Q: What surface does the binder cover on this target, a DUF3024 domain-containing protein from Desulfuromonadia?

A: It lies across several strands, their adjoining loops and the C-terminal tail. All structures and binding effects here are model predictions, not experimental findings.

Q: The target sequence is: MALPELVKRSVETKLQRYCEQKVPSDVPLRILYTLRGNSVTIIESRPHYCENDRWVEVPVAQFRFSPEQRLWSLYWADRNLRWHPYEGLDPDPKIETLLQEIDRDPTCIFWG

The starting 87-residue minibinder, our first baseline, is: GKLIIVVKTYFGKDEVTVDGSVDDPVETIKKALEALEWPLDEDNEHLVFFLKEKLKVIARFRVYLDKDGRWRVESLDPGSNEIFLLN

Structure prediction before any mutation:
């Protein structure tokens, strides 16, 4: 089930702002997002450490929206690209709450 | 006691719960690597470990391959200067 259009536009605006503000200006690091159905994936993209013409994309966080509950749930990706529920934050109606949590990263599971 | 160990490298991260201690970081890190089946090889620059009690990070270490080909464990916490051999 896809997000309602007005919700989708608001979410995309907030995600774009987060991804832009997260990256220092002089670092070859990009923070991107994808939106598929009710799920947002936050991705870190950076050059390969020993092959300068290759880029590595690492999934960092995923926000899953439940239309029934009207709540976003936060997930983290392990090295095998399996998603796990994040235990540090209960599902929340505002995506901003999840963005703040991954930015603060108190458990060091998102950015380190 | 039970610690949650986050392992982070350039290419990814994972976590696992082990029976360990901040006072024995070498054994704790070995348990985490074994439980995660995480290979140590010379293509990694280094690994960073976060030791957690529940959700709170209580210690930070890096694991790296030194110039002599030995794996070392170094505390990243302020006020510590201890460096250990991993093996």
């Amino acid at each position: 089930m896809a997000l309602p259009e007005l919700v989708k536009r608001s979410v995309e605006t907030k995600l774009q702002r987060y991804c832009e503000q997260k990256v220092p200006s002089d670092v070859p690091l990009r923070i991107l997002y994808t939106l598929r159905g009710n799920s947002v994936t936050i991705i870190e993209s950076r050059p390969h450490y020993c092959e300068n013409d290759r880029w590595v994309e690492v999934p960092v966080a995923q926000f899953r929206f439940s239309p029934e509950q009207r709540l976003w749930s936060l997930y983290w990706a392990d090295r095998n690209l399996r998603w796990h529920p994040y235990e540090g934050l209960d599902p929340d109606p505002k995506i901003e709450t999840l963005l703040q949590e991954i930015d603060r990263d108190p458990t060091c599971i998102f950015w380190g | 006691g039970k610690l949650i160990i986050v392992v982070k490298t350039y290419f990814g991260k994972d976590e696992v719960t082990v029976d360990g201690s901040v006072d024995d970081p070498v054994e704790t890190i070995k348990k985490a690597l074994e439980a995660l089946e995480w290979p140590l090889d010379e293509d990694n620059e280094h690994l960073v470990f976060f030791l957690k009690e529940k959700l709170k990070v209580i210690a930070r270490f890096r694991v790296y391959l030194d110039k002599d080909g030995r794996w070392r464990v170094e505390s990243l916490d302020p006020g510590s200067n201890e460096i250990f051999l991993l093996n």

What happens with the binder mutations T9N, Y10I and L36V, in the first strand, the following loop and the first helix?

A: The variant is predicted to bind far worse. In the baseline, Y10 hydrogen-bonds with target R46 and P47 and rests against H48 and Y49, T9 grazes R46, and the L36 backbone bonds to target R79. The variant has no reliable placement, and no single mutation can be blamed.

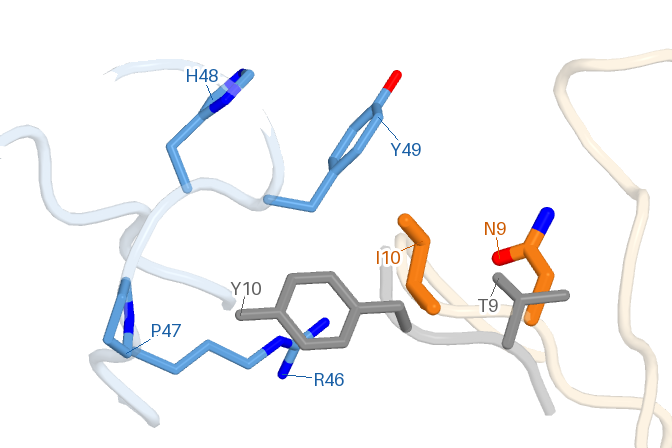
Y10I and T9N near target R46, P47, H48 and Y49, with old side chains gray, new ones orange and target residues blue. Dashes in these pictures mark polar contacts in a single prediction; some don't hold up in repeat predictions, and the text doesn't count them.

Q: What about F11L, in that same binder loop?

A: Predicted binding is about the same. Phenylalanine lies against target H48, Y49 and V56, while leucine only brushes R46, V56 and V58. The ring's packing seems dispensable.

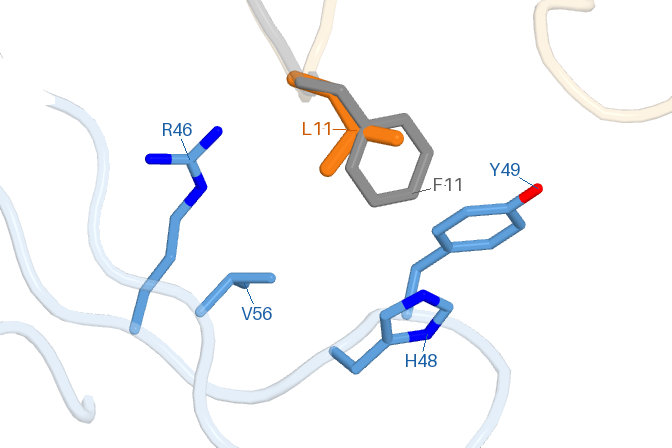
F11L beside target R46, H48, Y49 and V56.

Q: And F50L, in the binder's third strand?

A: This is expected to hurt. F50 sits against C108 and G112 in the target's tail, and with leucine the binder's position becomes uncertain. The broad ring may fill space that leucine cannot.

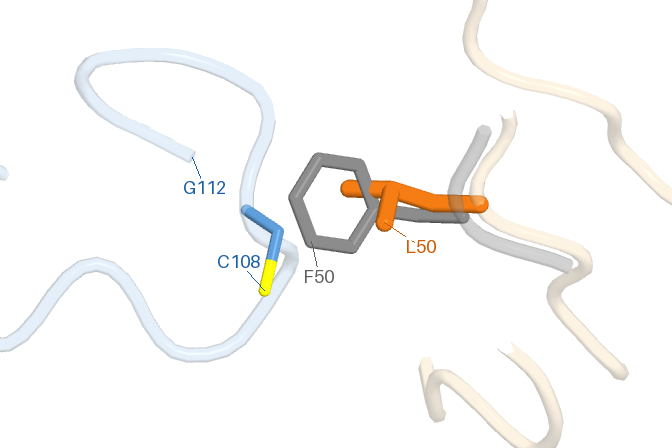
F50L with target C108 and G112.

Q: How does Y10G fare?

A: The modelled interface is about as good as before. Glycine gives up tyrosine's hydrogen bonds and packing, merely skimming target R46 and V58, so those contacts apparently contribute little.

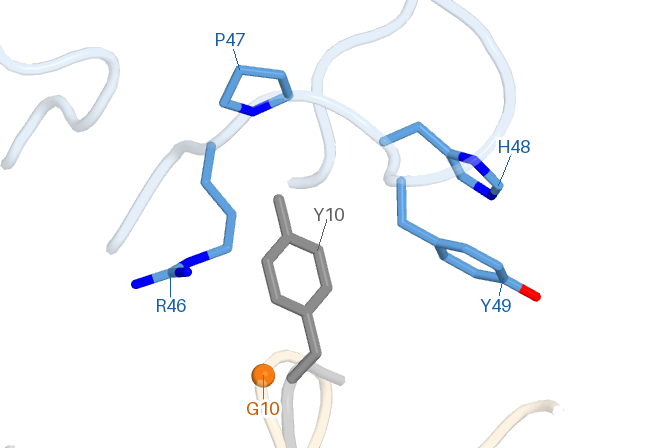
Y10G near target R46, P47, H48 and Y49.

Q: What does L36K do alone?

A: The modelled interface deteriorates sharply, leaving no dependable binding position. L36 bonds to target R79 through its backbone, which lysine could also do. Perhaps leucine holds the helix in place, or lysine's positive charge is unwelcome near arginine.

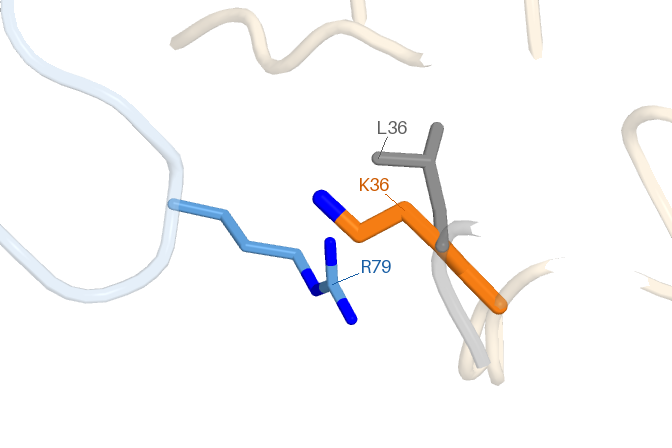
L36K, overlaid on the baseline's pose, beside target R79.

Q: And Y10R?

A: It is expected to make little difference. Arginine keeps the backbone bond to target R46 and the packing on Y49, but loses tyrosine's other contacts. Binder F11 also leaves target V56, and binder D14 stops packing against target D78, at no evident cost.

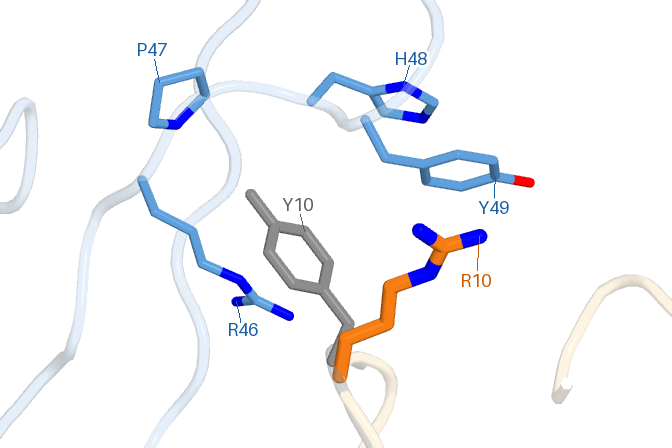
Y10R with target R46, P47, H48 and Y49.

Q: What about K8V, in the binder's first strand?

A: Predicted binding hardly changes. Lysine bonds to the backbone of target W111 and lies against W111 and G112, whereas the shorter valine keeps only G112. Lysine's charge and reach appear unnecessary.

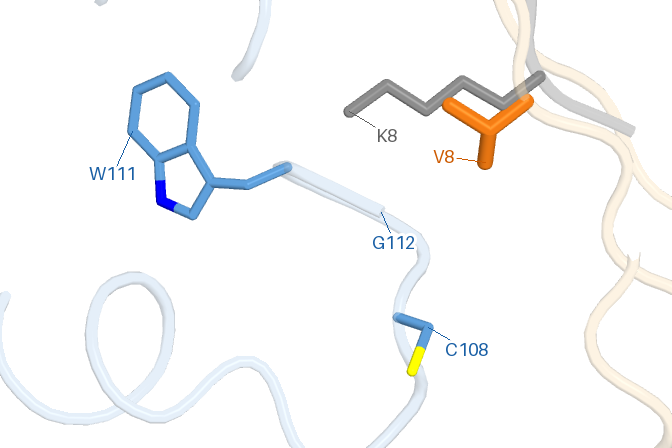
K8V near target C108, W111 and G112.

Q: How do the binder loop mutations E37D, K52N and L55N fare together?

A: The variant is predicted to bind about as well as the baseline. D37 gains a backbone bond to target R79. N52 gives up lysine's hold on target T107, while N55 still touches it. Binder F49 and L51 settle against the target's tail, but Y10, F11 and K13 each lose a contact, so the changes may cancel.

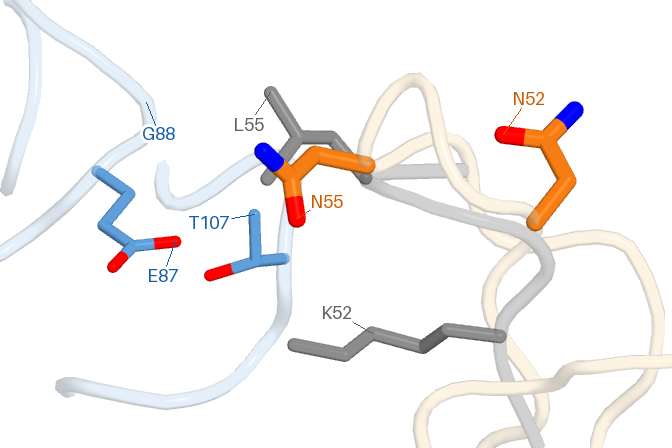
L55N and K52N near target E87, G88 and T107.

Q: And D14W, in the binder's second strand?

A: It is expected to hurt badly. D14 forms a salt bridge with target R79 and sits close to the like-charged D78. With tryptophan, no convincing complex emerges, possibly because the bulky ring cannot fit this polar spot.

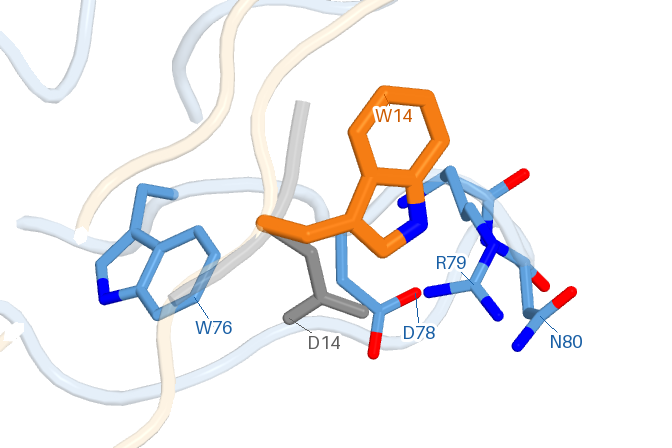
D14W, overlaid on the baseline's pose, among target W76, D78, R79 and N80.

Q: What does F11P do?

A: The design is predicted to bind worse, and its placement is uncertain. Since leucine gives up most of phenylalanine's packing harmlessly, the likelier problem is proline constraining the binder's loop.

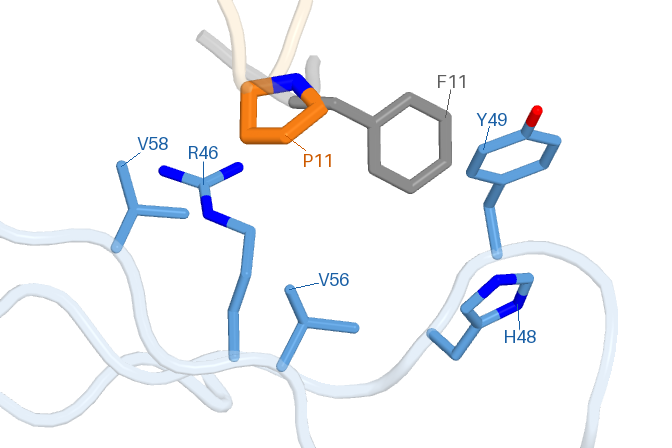
F11P near target R46, H48, Y49, V56 and V58.

Q: And Y10K?

A: The modelled interface holds roughly level. Lysine keeps only the backbone bond to target R46, and binder F11 slips off target H48 and V56. Again, this loop seems forgiving about packing.

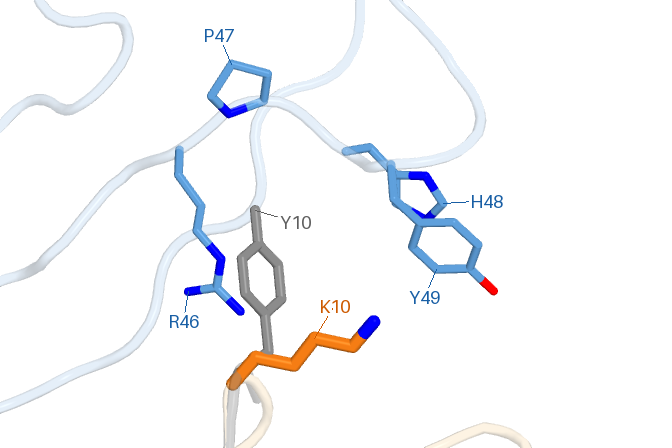
Y10K beside target R46, P47, H48 and Y49.

Q: What happens with E15Q, in the binder's second strand, plus E37D and K52N?

A: The modelled interface improves greatly, and this becomes the baseline. Q15 rests against target W76, as glutamate did. D37 again bonds to target R79, N52 releases target T107, and binder F49 and L51 meet target C108 and T107. Losses include binder D14's salt bridge and F50's contact with target C108.

E37D and K52N brought no gain alongside L55N, which points toward E15Q: a neutral amide may suit the tryptophan face better than a charge. But L55N could have masked a benefit, so the credit stays with the trio.

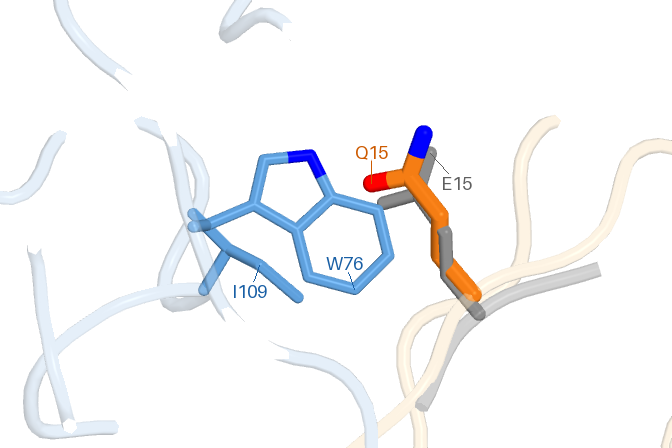
E15Q with target W76 and I109.

Q: On that baseline, what about D37K?

A: Predicted binding is essentially unchanged. Both residues bond to target R79 through the backbone, which probably explains why reversing the charge matters so little.

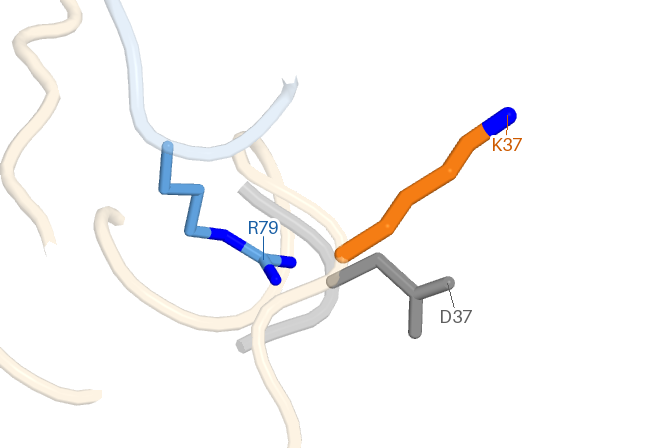
D37K beside target R79.

Q: And N44Y, F49L and V57I, in and around the binder's third strand?

A: Together they are expected to hurt. Y44 gains a hydrogen bond and packing with target Y49, which asparagine only grazed. However, binder L49 keeps target C108 but loses G112, and I57 loses valine's seat on target T107. A looser fit to the tail may outweigh the gain.

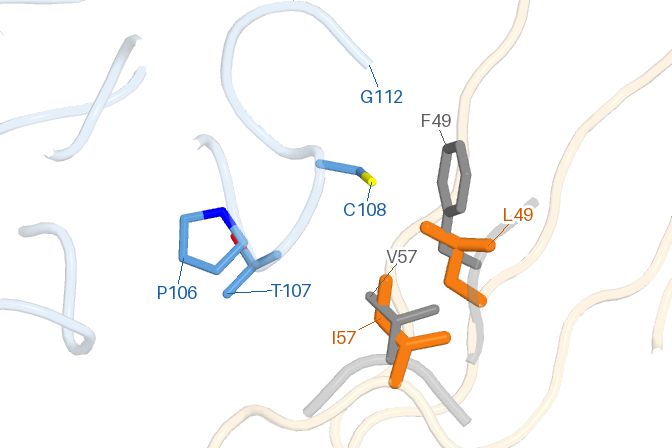
F49L and V57I near target P106, T107, C108 and G112.

Q: How do Y10L, D19P and W38Y fare?

A: This combination is predicted to bind worse. L10 keeps most of tyrosine's contacts but not the bond to target P47, Y38 lies against target R79 as tryptophan did, and binder K8 stops packing on target W111. Position 19 makes no lasting target contact either way, though proline could distort the binder's second strand. The contacts do not settle the cause.

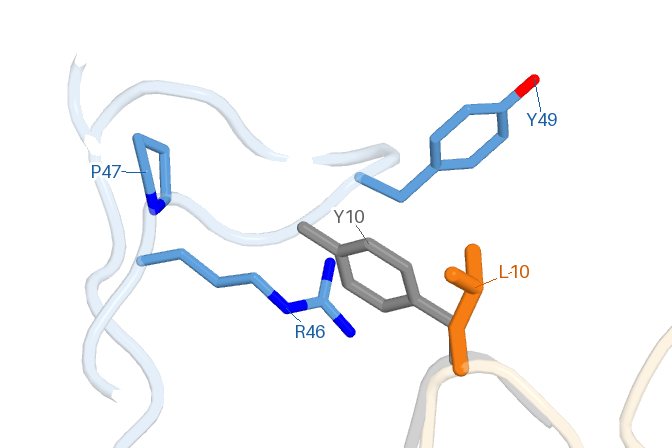
Y10L with target R46, P47 and Y49.

Q: What about F11R, K13A and D14Q?

A: The net predicted effect is negligible. R11 trades target Y49 and V56 for R79, despite their like charges. A13 loses lysine's bonds to target P59 and V60, but keeps its backbone pairing with R79 and its contact with I109. Q14 lies against target D78 and R79, so position 14 apparently need not be acidic.

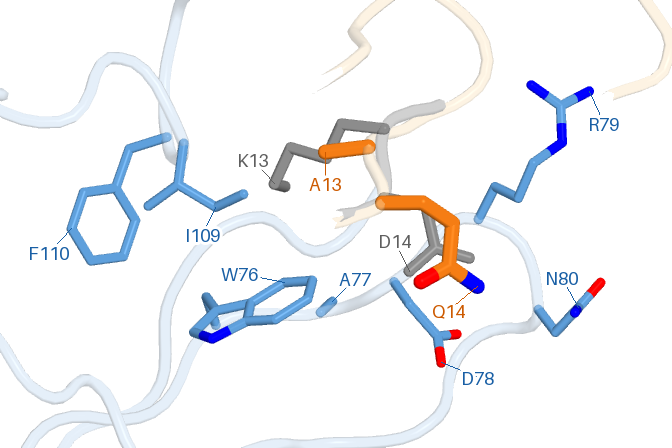
K13A and D14Q near target D78, R79, I109 and F110.

Q: And D37E, D43I and F49V?

A: The modelled interface neither improves nor deteriorates appreciably. E37 keeps the backbone bond to target R79, and position 43 stays clear of the target. Binder V49 touches target C108 but loses G112, so that loss need not be costly, which weakens the case against F49L.

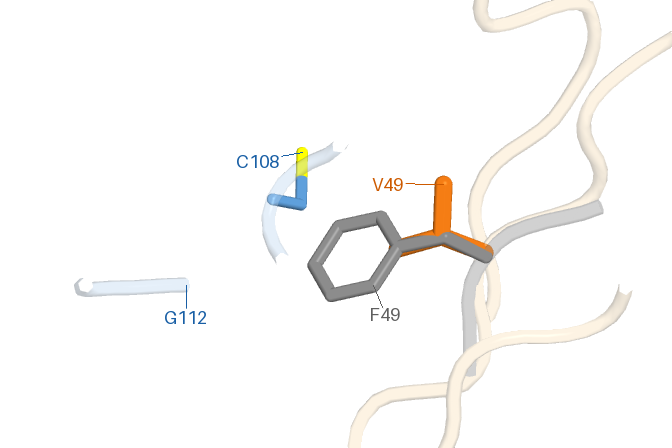
F49V with target C108 and G112.

Q: What do Y10Q, K13I and W38K do?

A: The variant is predicted to bind much worse, with no trustworthy placement. The mutations affect contacts with target R46, I109 and R79. Replacing tryptophan with a positive lysine beside R79 is a plausible cause, but it is not isolated.

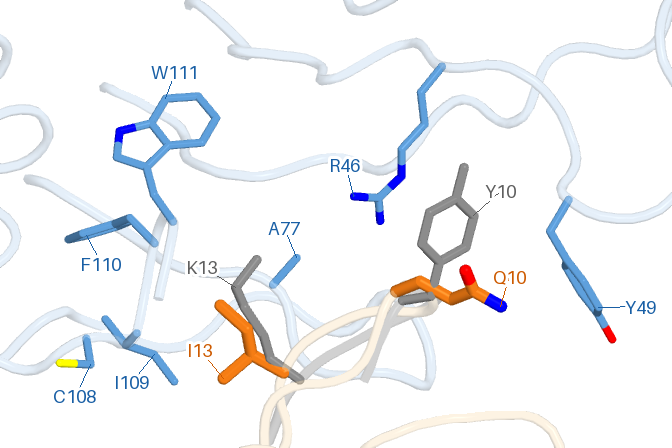
K13I and Y10Q, overlaid on the baseline's pose, near target R46, Y49, A77 and I109.

Q: And K8Y?

A: It is expected to help, and it is carried forward. Like lysine, tyrosine bonds to the backbone of target W111 and lies against W111 and G112. Binder K13 also gains bonds to the backbone of target I109 and F110. Since valine changed little on the starting design, the gain may come from a broad, rigid ring that still offers a hydrogen bond.

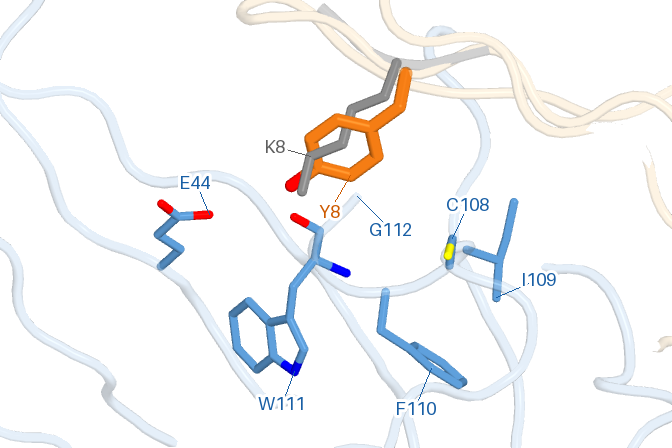
K8Y near target I109, F110, W111 and G112.

Q: Which design is best overall?

A: The one carrying K8Y, E15Q, E37D and K52N, which is predicted to bind far better than the start, with a confidently modelled interface.

Its sequence is: GKLIIVVYTYFGKDQVTVDGSVDDPVETIKKALEALDWPLDEDNEHLVFFLNEKLKVIARFRVYLDKDGRWRVESLDPGSNEIFLLN

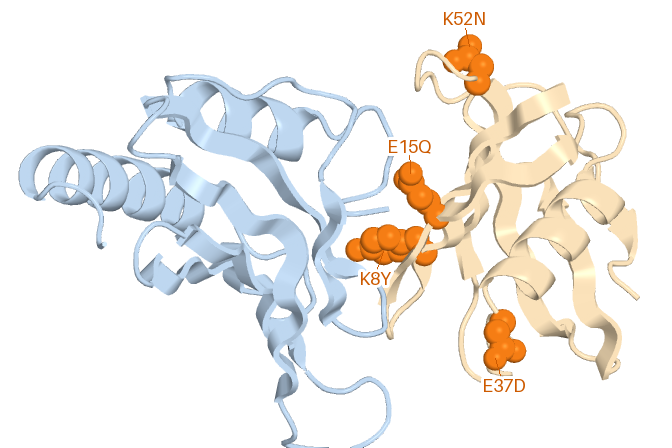
The final complex, with the target pale blue, the binder pale orange and side chains that differ from the start as orange spheres.

Q: What does this target want from a binder?

A: The predictions favor covering the target's tail, from T107 to G112, with tyrosine at binder position 8 and hydrophobic neighbors such as V6, F49, L51 and V57. They favor keeping F50, although it has no steady target contact in the final model.

Target R79 takes backbone hydrogen bonds from binder positions 13, 36 and 37, with W38 alongside. Leucine is the safest choice at 36, while 37 accepts either charge. Against target W76, neutral Q15 is favored, at least together with D37 and N52.

Binder positions 10 and 11 tolerate varied side chains. The predictions argue against proline at 11, tryptophan at 14, lysine at 36 and leucine at 50.